# Fitting a minibinder to glutathione peroxidase

The site on glutathione peroxidase posed a problem of mixed chemistry. A binder had to cover the aromatic rings of Phe56 and Trp138 while finding partners for charged side chains and exposed backbone in the surrounding loops. The starting design had 66 residues, forming two helices joined by a long loop.

Target sequence: MYGRYSRLTSALYPCSTMAISVSSVSVTTPDGSSKSLGDYAGKVLLIVNVASRCGFTKQYAGLQALNEAYAAKGLAVLGFPCNDFGAQEPGSLDEIKSFCSTTYGADFELFEKVHAKGSTTEPYTTLNQMDPAGDVEWNFEKFLVGKDGTVIARFKSGVTPEDLKSAIEAALAD

Starting binder: MTKEEIIEDIKFLLADLKYLEDIIKNPEKHKKYYTPGMSVEEQIEKFLKYSIEFLEEIIEKIKKLK

In silico complex, binder last:
Amino acid sequence: MYGRYSRLTSALYPCSTMAISVSSVSVTTPDGSSKSLGDYAGKVLLIVNVASRCGFTKQYAGLQALNEAYAAKGLAVLGFPCNDFGAQEPGSLDEIKSFCSTTYGADFELFEKVHAKGSTTEPYTTLNQMDPAGDVEWNFEKFLVGKDGTVIARFKSGVTPEDLKSAIEAALAD
Amino acid sequence: MTKEEIIEDIKFLLADLKYLEDIIKNPEKHKKYYTPGMSVEEQIEKFLKYSIEFLEEIIEKIKKLK
């Protein structure tokens, strides 16, 4: 009986319900394989739900510019195609990648299509529970994730990639 | 570009504008989160700018329909 209380207390209230870090989150790559976000340990992540058929789609060029400017300094730009908002990403992953590459010269990492609201998939099941919590509200919402795997900030769709430079530089300096 | 593809772009612009309408009608829903956050007013301005640019792109596609 003695000592059972300390083990039971630990077992009953796991910290994982608050999703403090993304480092244990797995996502699906274009080839269908699983990748851990922990593989980016020590990097700053810019995680964006993307779409190819909306007014914000031109932000692909700015996201690529951030990737080019900051990748050597430890930024990873991660795009997650998502059809949840206005049905603006109906295409196959191959069509989406071809569009991004040919139209915007974008070669930052793109993942398999996800759900960012309601019945979510990763990384949004975890991200939407972190502080600040809540479902993604529209296309091109940005999560800036610090080197420790915690969310530094969320930015609404209208915040451009160019607007993020200061926040990214601050995160990289930490 | 086909007429059908242009109509589809107009429907996507309409979806963007309906979300903008929701921001205007329900500002408390949209001011949460953001450090260094964007005010609801800034969100409206940015959304409107992108919507106008998207409409201009659609107009250019229509001019090329022949």

All structures and outcomes here were computed, not measured, and real binding may differ. Each trial was compared with the baseline, the best design up to that point.

## The helices beside Phe56 and Arg53

Trial 1 put glutamate in place of Lys29, which grazed the target's Glu137, and leucine in place of Phe47, which lay against the target's Phe56 and Trp138. The ranking was essentially unchanged, and the baseline stayed. Leucine reached only Phe56, suggesting that this position's contact with Trp138 was dispensable.

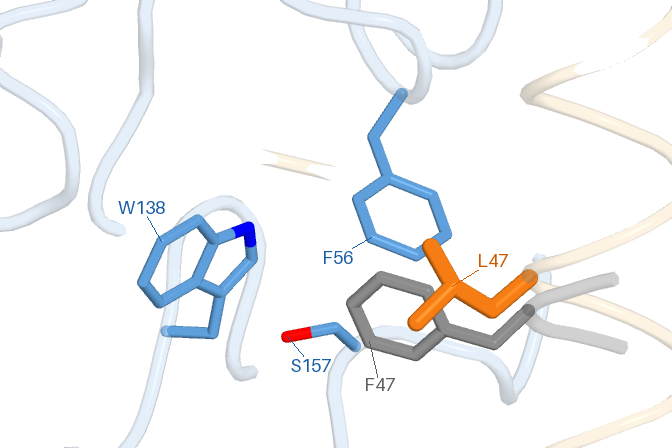
Leucine in place of Phe47 near Phe56 and Trp138, with the old side chain gray, the new one orange and target residues blue. The close-ups each come from a single predicted structure, whose polar contacts are dashed; the discussion ignores those that don't recur across predictions.

Trial 2 introduced leucine in place of Glu5, at the edge of the target's Arg53, and threonine in place of Phe12, which rested on the target's Arg53 and Gln88. The pair ranked about level and was not kept. Threonine retained both neighbors and hydrogen-bonded to the Arg53 backbone, perhaps compensating for the missing ring.

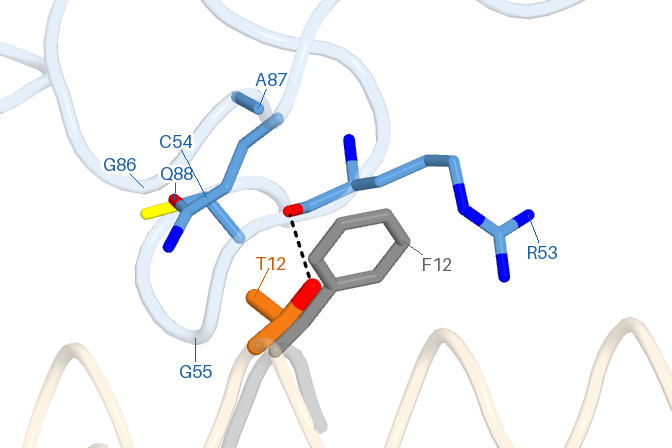
Threonine in place of Phe12, with the target's Arg53, Cys54 and Gln88.

Trial 3 tested tryptophan in place of Phe54, a second-helix residue lying over the target's Cys54 and Gly55. The design ranked higher and became the baseline. The larger ring also reached the target's Arg53, although binder Tyr50 lost its hold on the target's Gln59. Glycine leaves backbone exposed, and a broad, flat indole probably covered this stretch better.

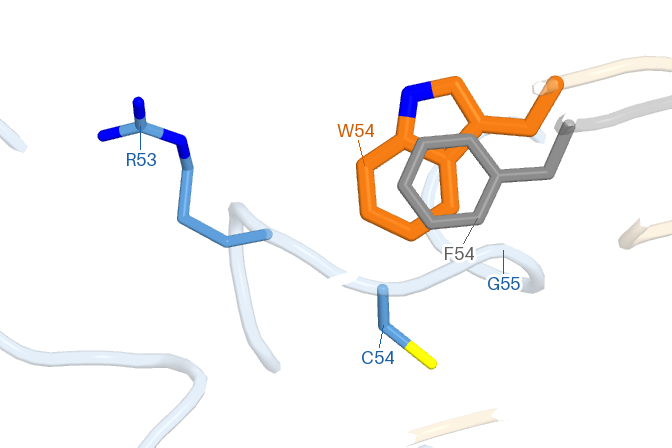
Tryptophan in place of Phe54, with the target's Arg53, Cys54 and Gly55.

## Around Glu137 and Trp138

Trial 4 placed phenylalanine in place of both Tyr19 and Thr35. The tyrosine had touched the target's Trp138 and hydrogen-bonded to its Glu137 backbone, while the threonine paired backbone to backbone with the target's Arg154. This design ranked lower. Both hydrogen bonds disappeared, and Phe35 met the target's Tyr13 instead. Either loss could have been responsible.

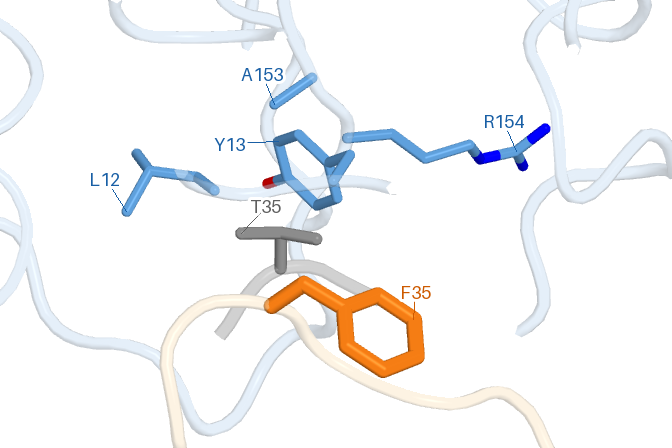
Phenylalanine in place of Thr35, with the target's Tyr13 and Arg154.

Trial 5 used glutamate in place of both Asp16, which hydrogen-bonded to the target's Gly55 backbone and Gln88, and Lys46, which lay against the target's Gly158. A lower ranking followed. Glu16 kept the Gly55 bond, but both it and binder Phe12 lost Gln88. The longer acid may have fitted poorly, or Glu46 may have been repelled by the target's nearby Asp163.

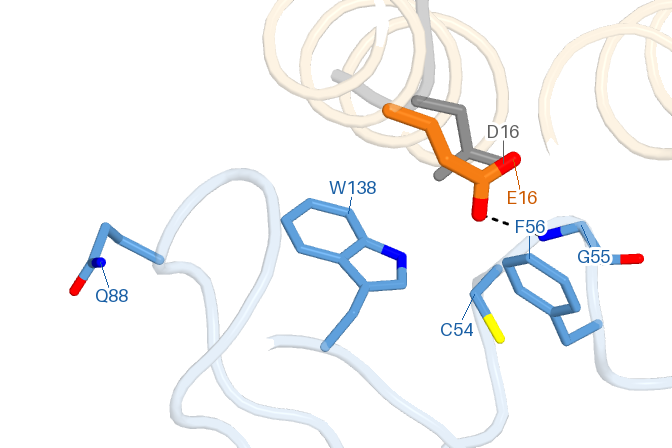
Glutamate in place of Asp16, with the target's Gly55, Gln88 and Trp138.

Trial 6 tried glutamate in place of Lys31, a loop residue with no lasting target contact. The ranking hardly moved, and lysine stayed. Glutamate found no partner either, which probably explains why the charge reversal was tolerated.

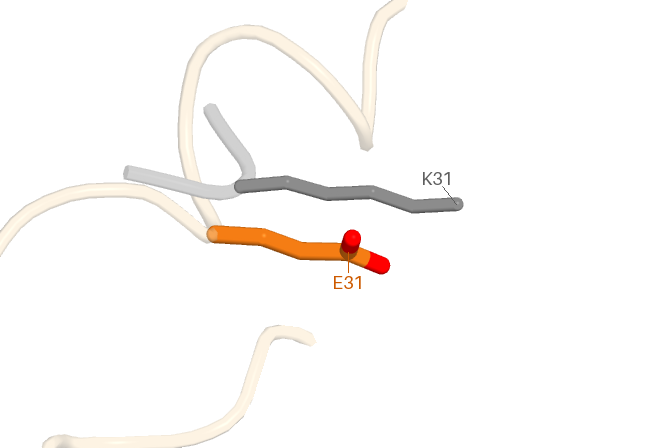
Glutamate in place of Lys31, with no target residue close enough to draw.

Trial 7 put asparagine in place of Phe47, the ring against the target's Phe56 and Trp138. It ranked on a par with the baseline and was not adopted. Asparagine touched only Phe56, further evidence that this position needed no large hydrophobic group.

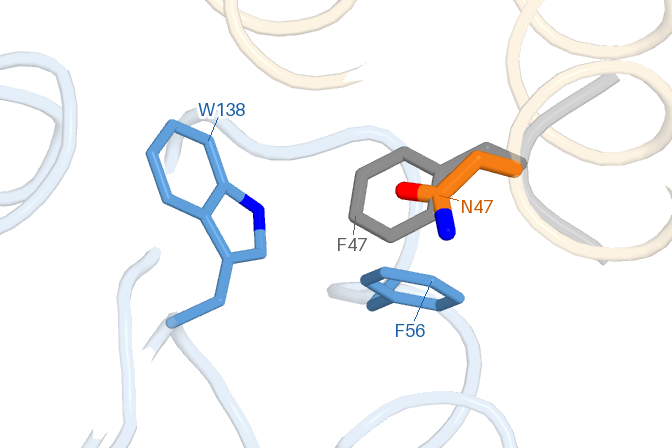
Asparagine in place of Phe47, with the target's Phe56 and Trp138.

Trial 8 combined leucine in place of Phe12, which covered the target's Arg53, Gln88 and Pro90, with tyrosine in place of Lys32, which formed a salt bridge with the target's Glu137. The result ranked far lower. Leucine missed Pro90, tyrosine traded the salt bridge for contact with the target's Lys156, and the binder shifted on the surface. Either change might have unsettled it.

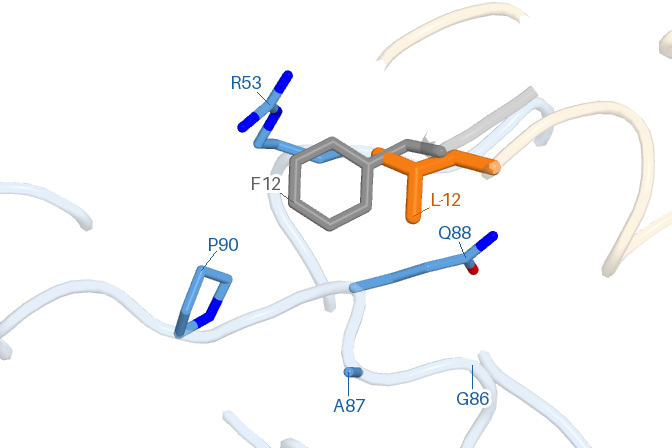
Leucine in place of Phe12, with the target's Arg53, Gln88 and Pro90.

## The Gly158 loop and the Arg53 edge

Trial 9 brought histidine in place of Lys46, next to the target's Gly158, and methionine in place of Phe47, next to its Phe56 and Trp138. These ranked much lower. Histidine gained a hydrogen bond to the Gly158 backbone and contact with the target's Thr160, while methionine kept only Phe56. Losing Trp138 had been tolerated before, so the contacts did not explain the drop.

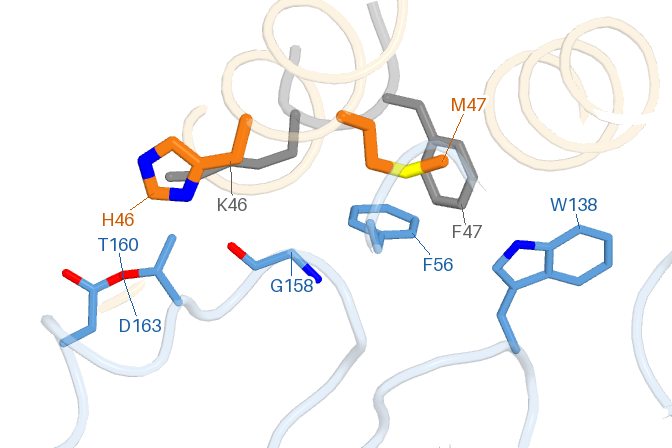
Histidine in place of Lys46 and methionine in place of Phe47, with the target's Phe56, Trp138 and Gly158.

Trial 10 paired glutamate in place of Asp9, the salt-bridge partner of the target's Arg53, with valine in place of Tyr19, which met the target's Glu137 backbone and Trp138. The combination ranked lower. Glutamate lost the bridge despite having the same charge, and valine touched Trp138 but could offer Glu137 no side-chain hydrogen bond. Both losses were plausible causes.

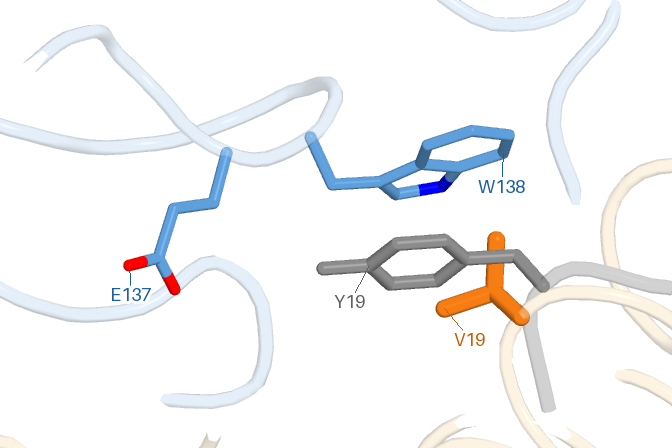
Valine in place of Tyr19, with the target's Glu137 and Trp138.

Trial 11 put methionine in place of Gln43, against the target's Lys156, and phenylalanine in place of Trp54, which spanned the target's Arg53 to Gly55. It ranked below the baseline. Methionine kept Lys156, but the smaller ring fell short of Arg53 and several binder loop contacts lapsed. Undoing the gain of trial 3 probably contributed.

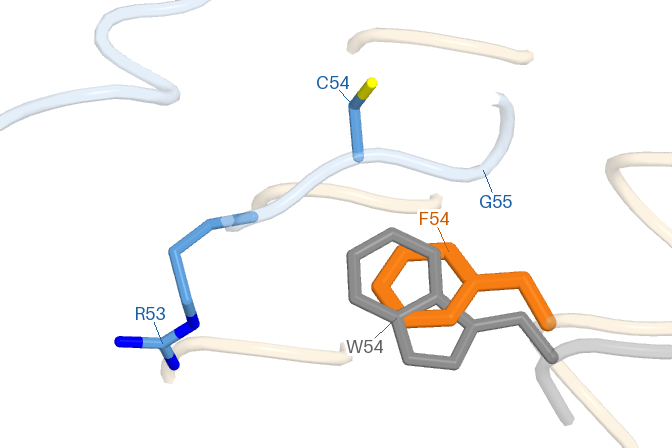
Phenylalanine in place of Trp54, with the target's Arg53, Cys54 and Gly55.

Trial 12 tested threonine in place of Lys46, beside the target's Gly158. With no real change in ranking, the baseline stood. Threonine touched both Gly158 and the target's Phe56, so a positive charge appeared unnecessary here.

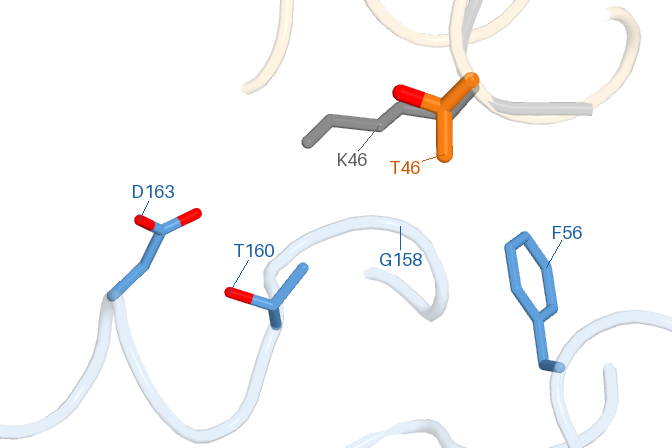
Threonine in place of Lys46, with the target's Phe56 and Gly158.

Trial 13 joined leucine in place of Phe12, over the target's Arg53, Gln88 and Pro90, to glutamine in place of Lys29, which brushed the target's Glu137. The design ranked lower. Glutamine remained peripheral, and leucine again missed Pro90, making it the likelier cause. Threonine had been tolerated earlier, so leucine may have suffered from offering neither a ring's reach nor a hydroxyl.

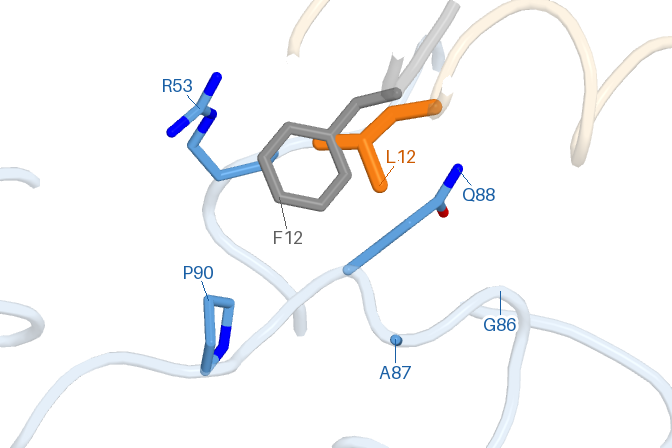
Leucine in place of Phe12, shown with the target's Arg53, Gly86, Gln88 and Pro90.

## The binder loop along Arg154 to Val159

Trial 14 introduced tyrosine in place of Met38, which touched the target's Lys156, Gly158 and Val159, and lysine in place of Glu53, which paired with the target's Lys58. The ranking fell. Tyrosine kept those neighbors and added a hydrogen bond to the Gly158 backbone, but the Lys58 salt bridge was gone. Facing one lysine with another was a likely cost, though the bulkier ring could also have mattered.

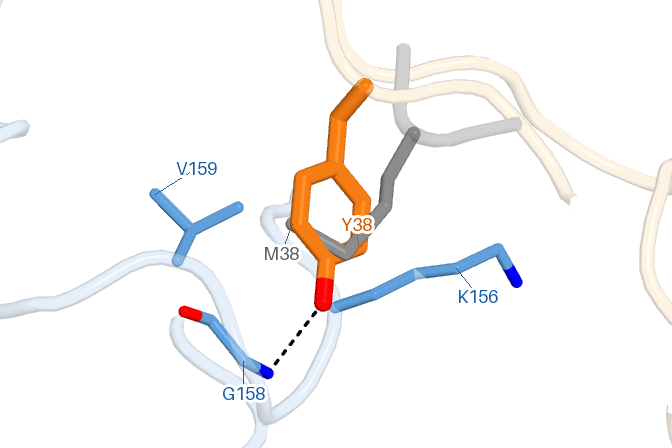
Tyrosine in place of Met38, with the target's Lys156, Gly158 and Val159.

Trial 15 used asparagine in place of Asp9, the partner of the target's Arg53, and isoleucine in place of Thr35, which was backbone-bonded to the target's Arg154. This pair ranked far lower. Neutral asparagine only skimmed Arg53, and isoleucine leaned on the target's Phe155 without the Arg154 bond. Both polar links may have helped position the binder, but their effects were not separated.

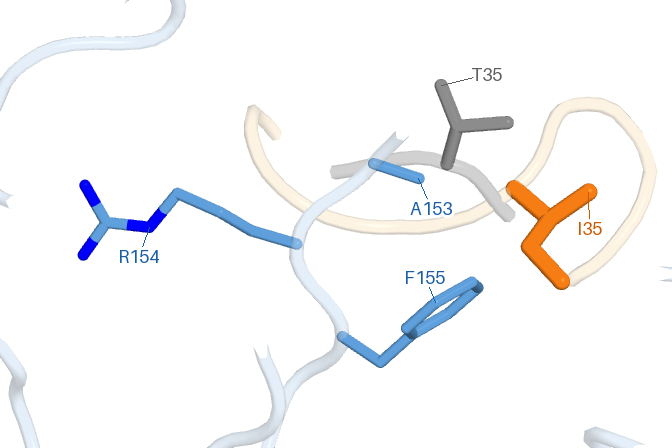
Isoleucine in place of Thr35, with the target's Arg154 and Phe155.

Trial 16 put serine in place of Met38, against the target's Lys156, Gly158 and Val159, and lysine in place of Ile44, which had no stable target contact. The design ranked higher, and both changes entered the baseline. Serine hydrogen-bonded to the Lys156 backbone, and binder Tyr33 engaged the target's Pro132, Glu141 and Arg154 as Tyr34 lost contacts. A smaller residue may have let the loop reseat, although Lys44, still clear of the target, could have acted indirectly.

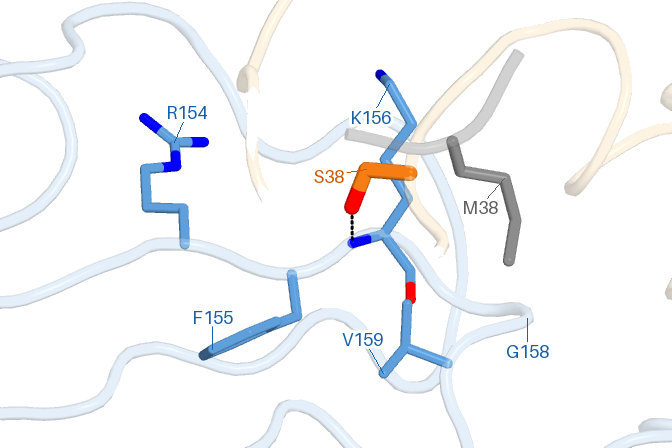
Serine in place of Met38, with the target's Lys156, Gly158 and Val159.

Trial 17 combined threonine in place of Gln43, which touched the target's Lys156 and hydrogen-bonded to its Gly158 backbone, with glutamine in place of Trp54, over the target's Arg53 to Gly55. It ranked far below the baseline. Threonine scarcely reached either partner, and glutamine kept only Gly55. Binder Asp9 and Ser38 also lost their polar links, suggesting that two separate patches had loosened.

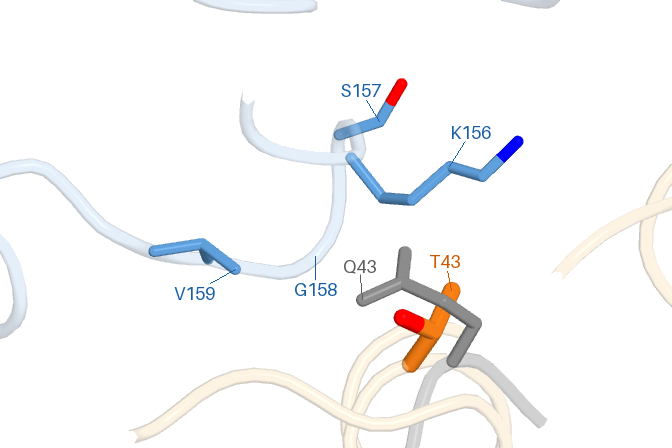
Threonine in place of Gln43, with the target's Lys156 and Gly158.

Trial 18 tried alanine in place of Lys32, by then only loosely near the target's Glu137 and its neighbors, and asparagine in place of Phe47, against the target's Phe56, Trp138 and Ser157. The pair ranked higher and was carried forward. Neither new residue made much contact, but binder Lys31 formed hydrogen bonds to the target's Ala133 and Glu137, and Phe12 regained the target's Pro90. Reduced bulk may have let the binder settle. Asn47 alone had been neutral on an earlier baseline, so the credit remained uncertain.

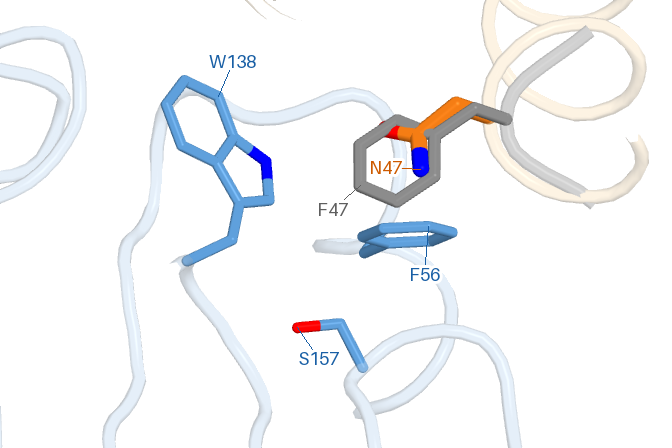
Asparagine in place of Phe47, with the target's Phe56, Trp138 and Ser157.

Trial 19 tested asparagine in place of Gly37, at the fringe of the target's Val159. The two designs ranked alike, and glycine stayed. Asparagine added only a glancing contact with the target's Asp163, while binder Lys31 and Ser38 lost hydrogen bonds. Why those losses did not show in the ranking was unclear.

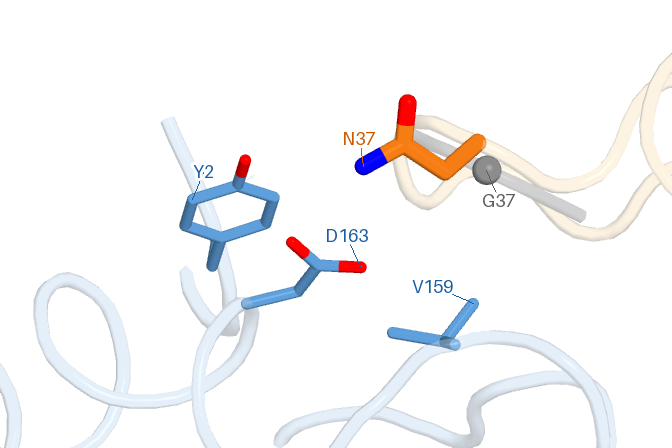
Asparagine in place of Gly37, with the target's Val159 and Asp163.

## The interface as a whole

The best design came from trial 18 and carried Ala32, Ser38, Lys44, Asn47 and Trp54. It ranked far higher than the start, and its interface was predicted with confidence.

Final binder: MTKEEIIEDIKFLLADLKYLEDIIKNPEKHKAYYTPGSSVEEQKEKNLKYSIEWLEEIIEKIKKLK

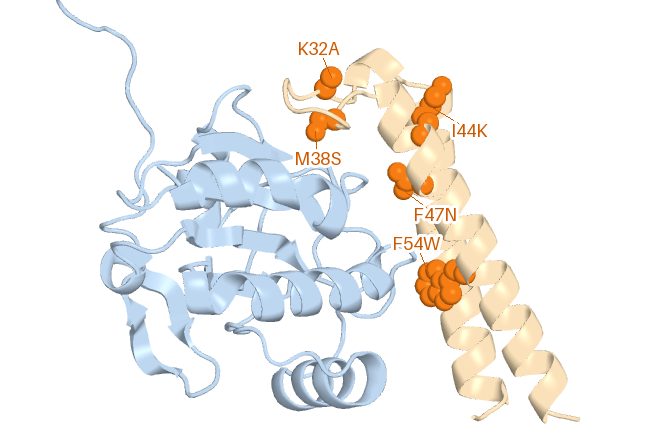
The final complex, with the target pale blue, the binder pale orange and the changed side chains as orange spheres.

The predictions most clearly favored a broad aromatic ring at binder position 54, covering the target's Arg53 to Gly55. Other preferences rested largely on paired changes. In the first helix, they favored short acids, Asp9 for the target's Arg53 and Asp16 for its Gly55 and Gln88, with Phe12 reaching the target's Pro90 and Tyr19 against its Trp138. In the second, Gln43 bonded to the target's Gly158 backbone, Tyr50 covered its Phe56, and Glu53 and Glu57 balanced its Lys58.

In the binder loop, the predictions favored small polar residues, Thr35 and Ser38, bonding to the target's backbone at Arg154 and Lys156, with Tyr33 reaching the target's Glu141. Position 47 needed no ring. The changes to avoid, on this computed evidence, were added bulk at 32, 35 or 38, leucine at 12, a smaller side chain at 54, longer or neutral substitutes for Asp9, and a positive charge facing the target's Lys58.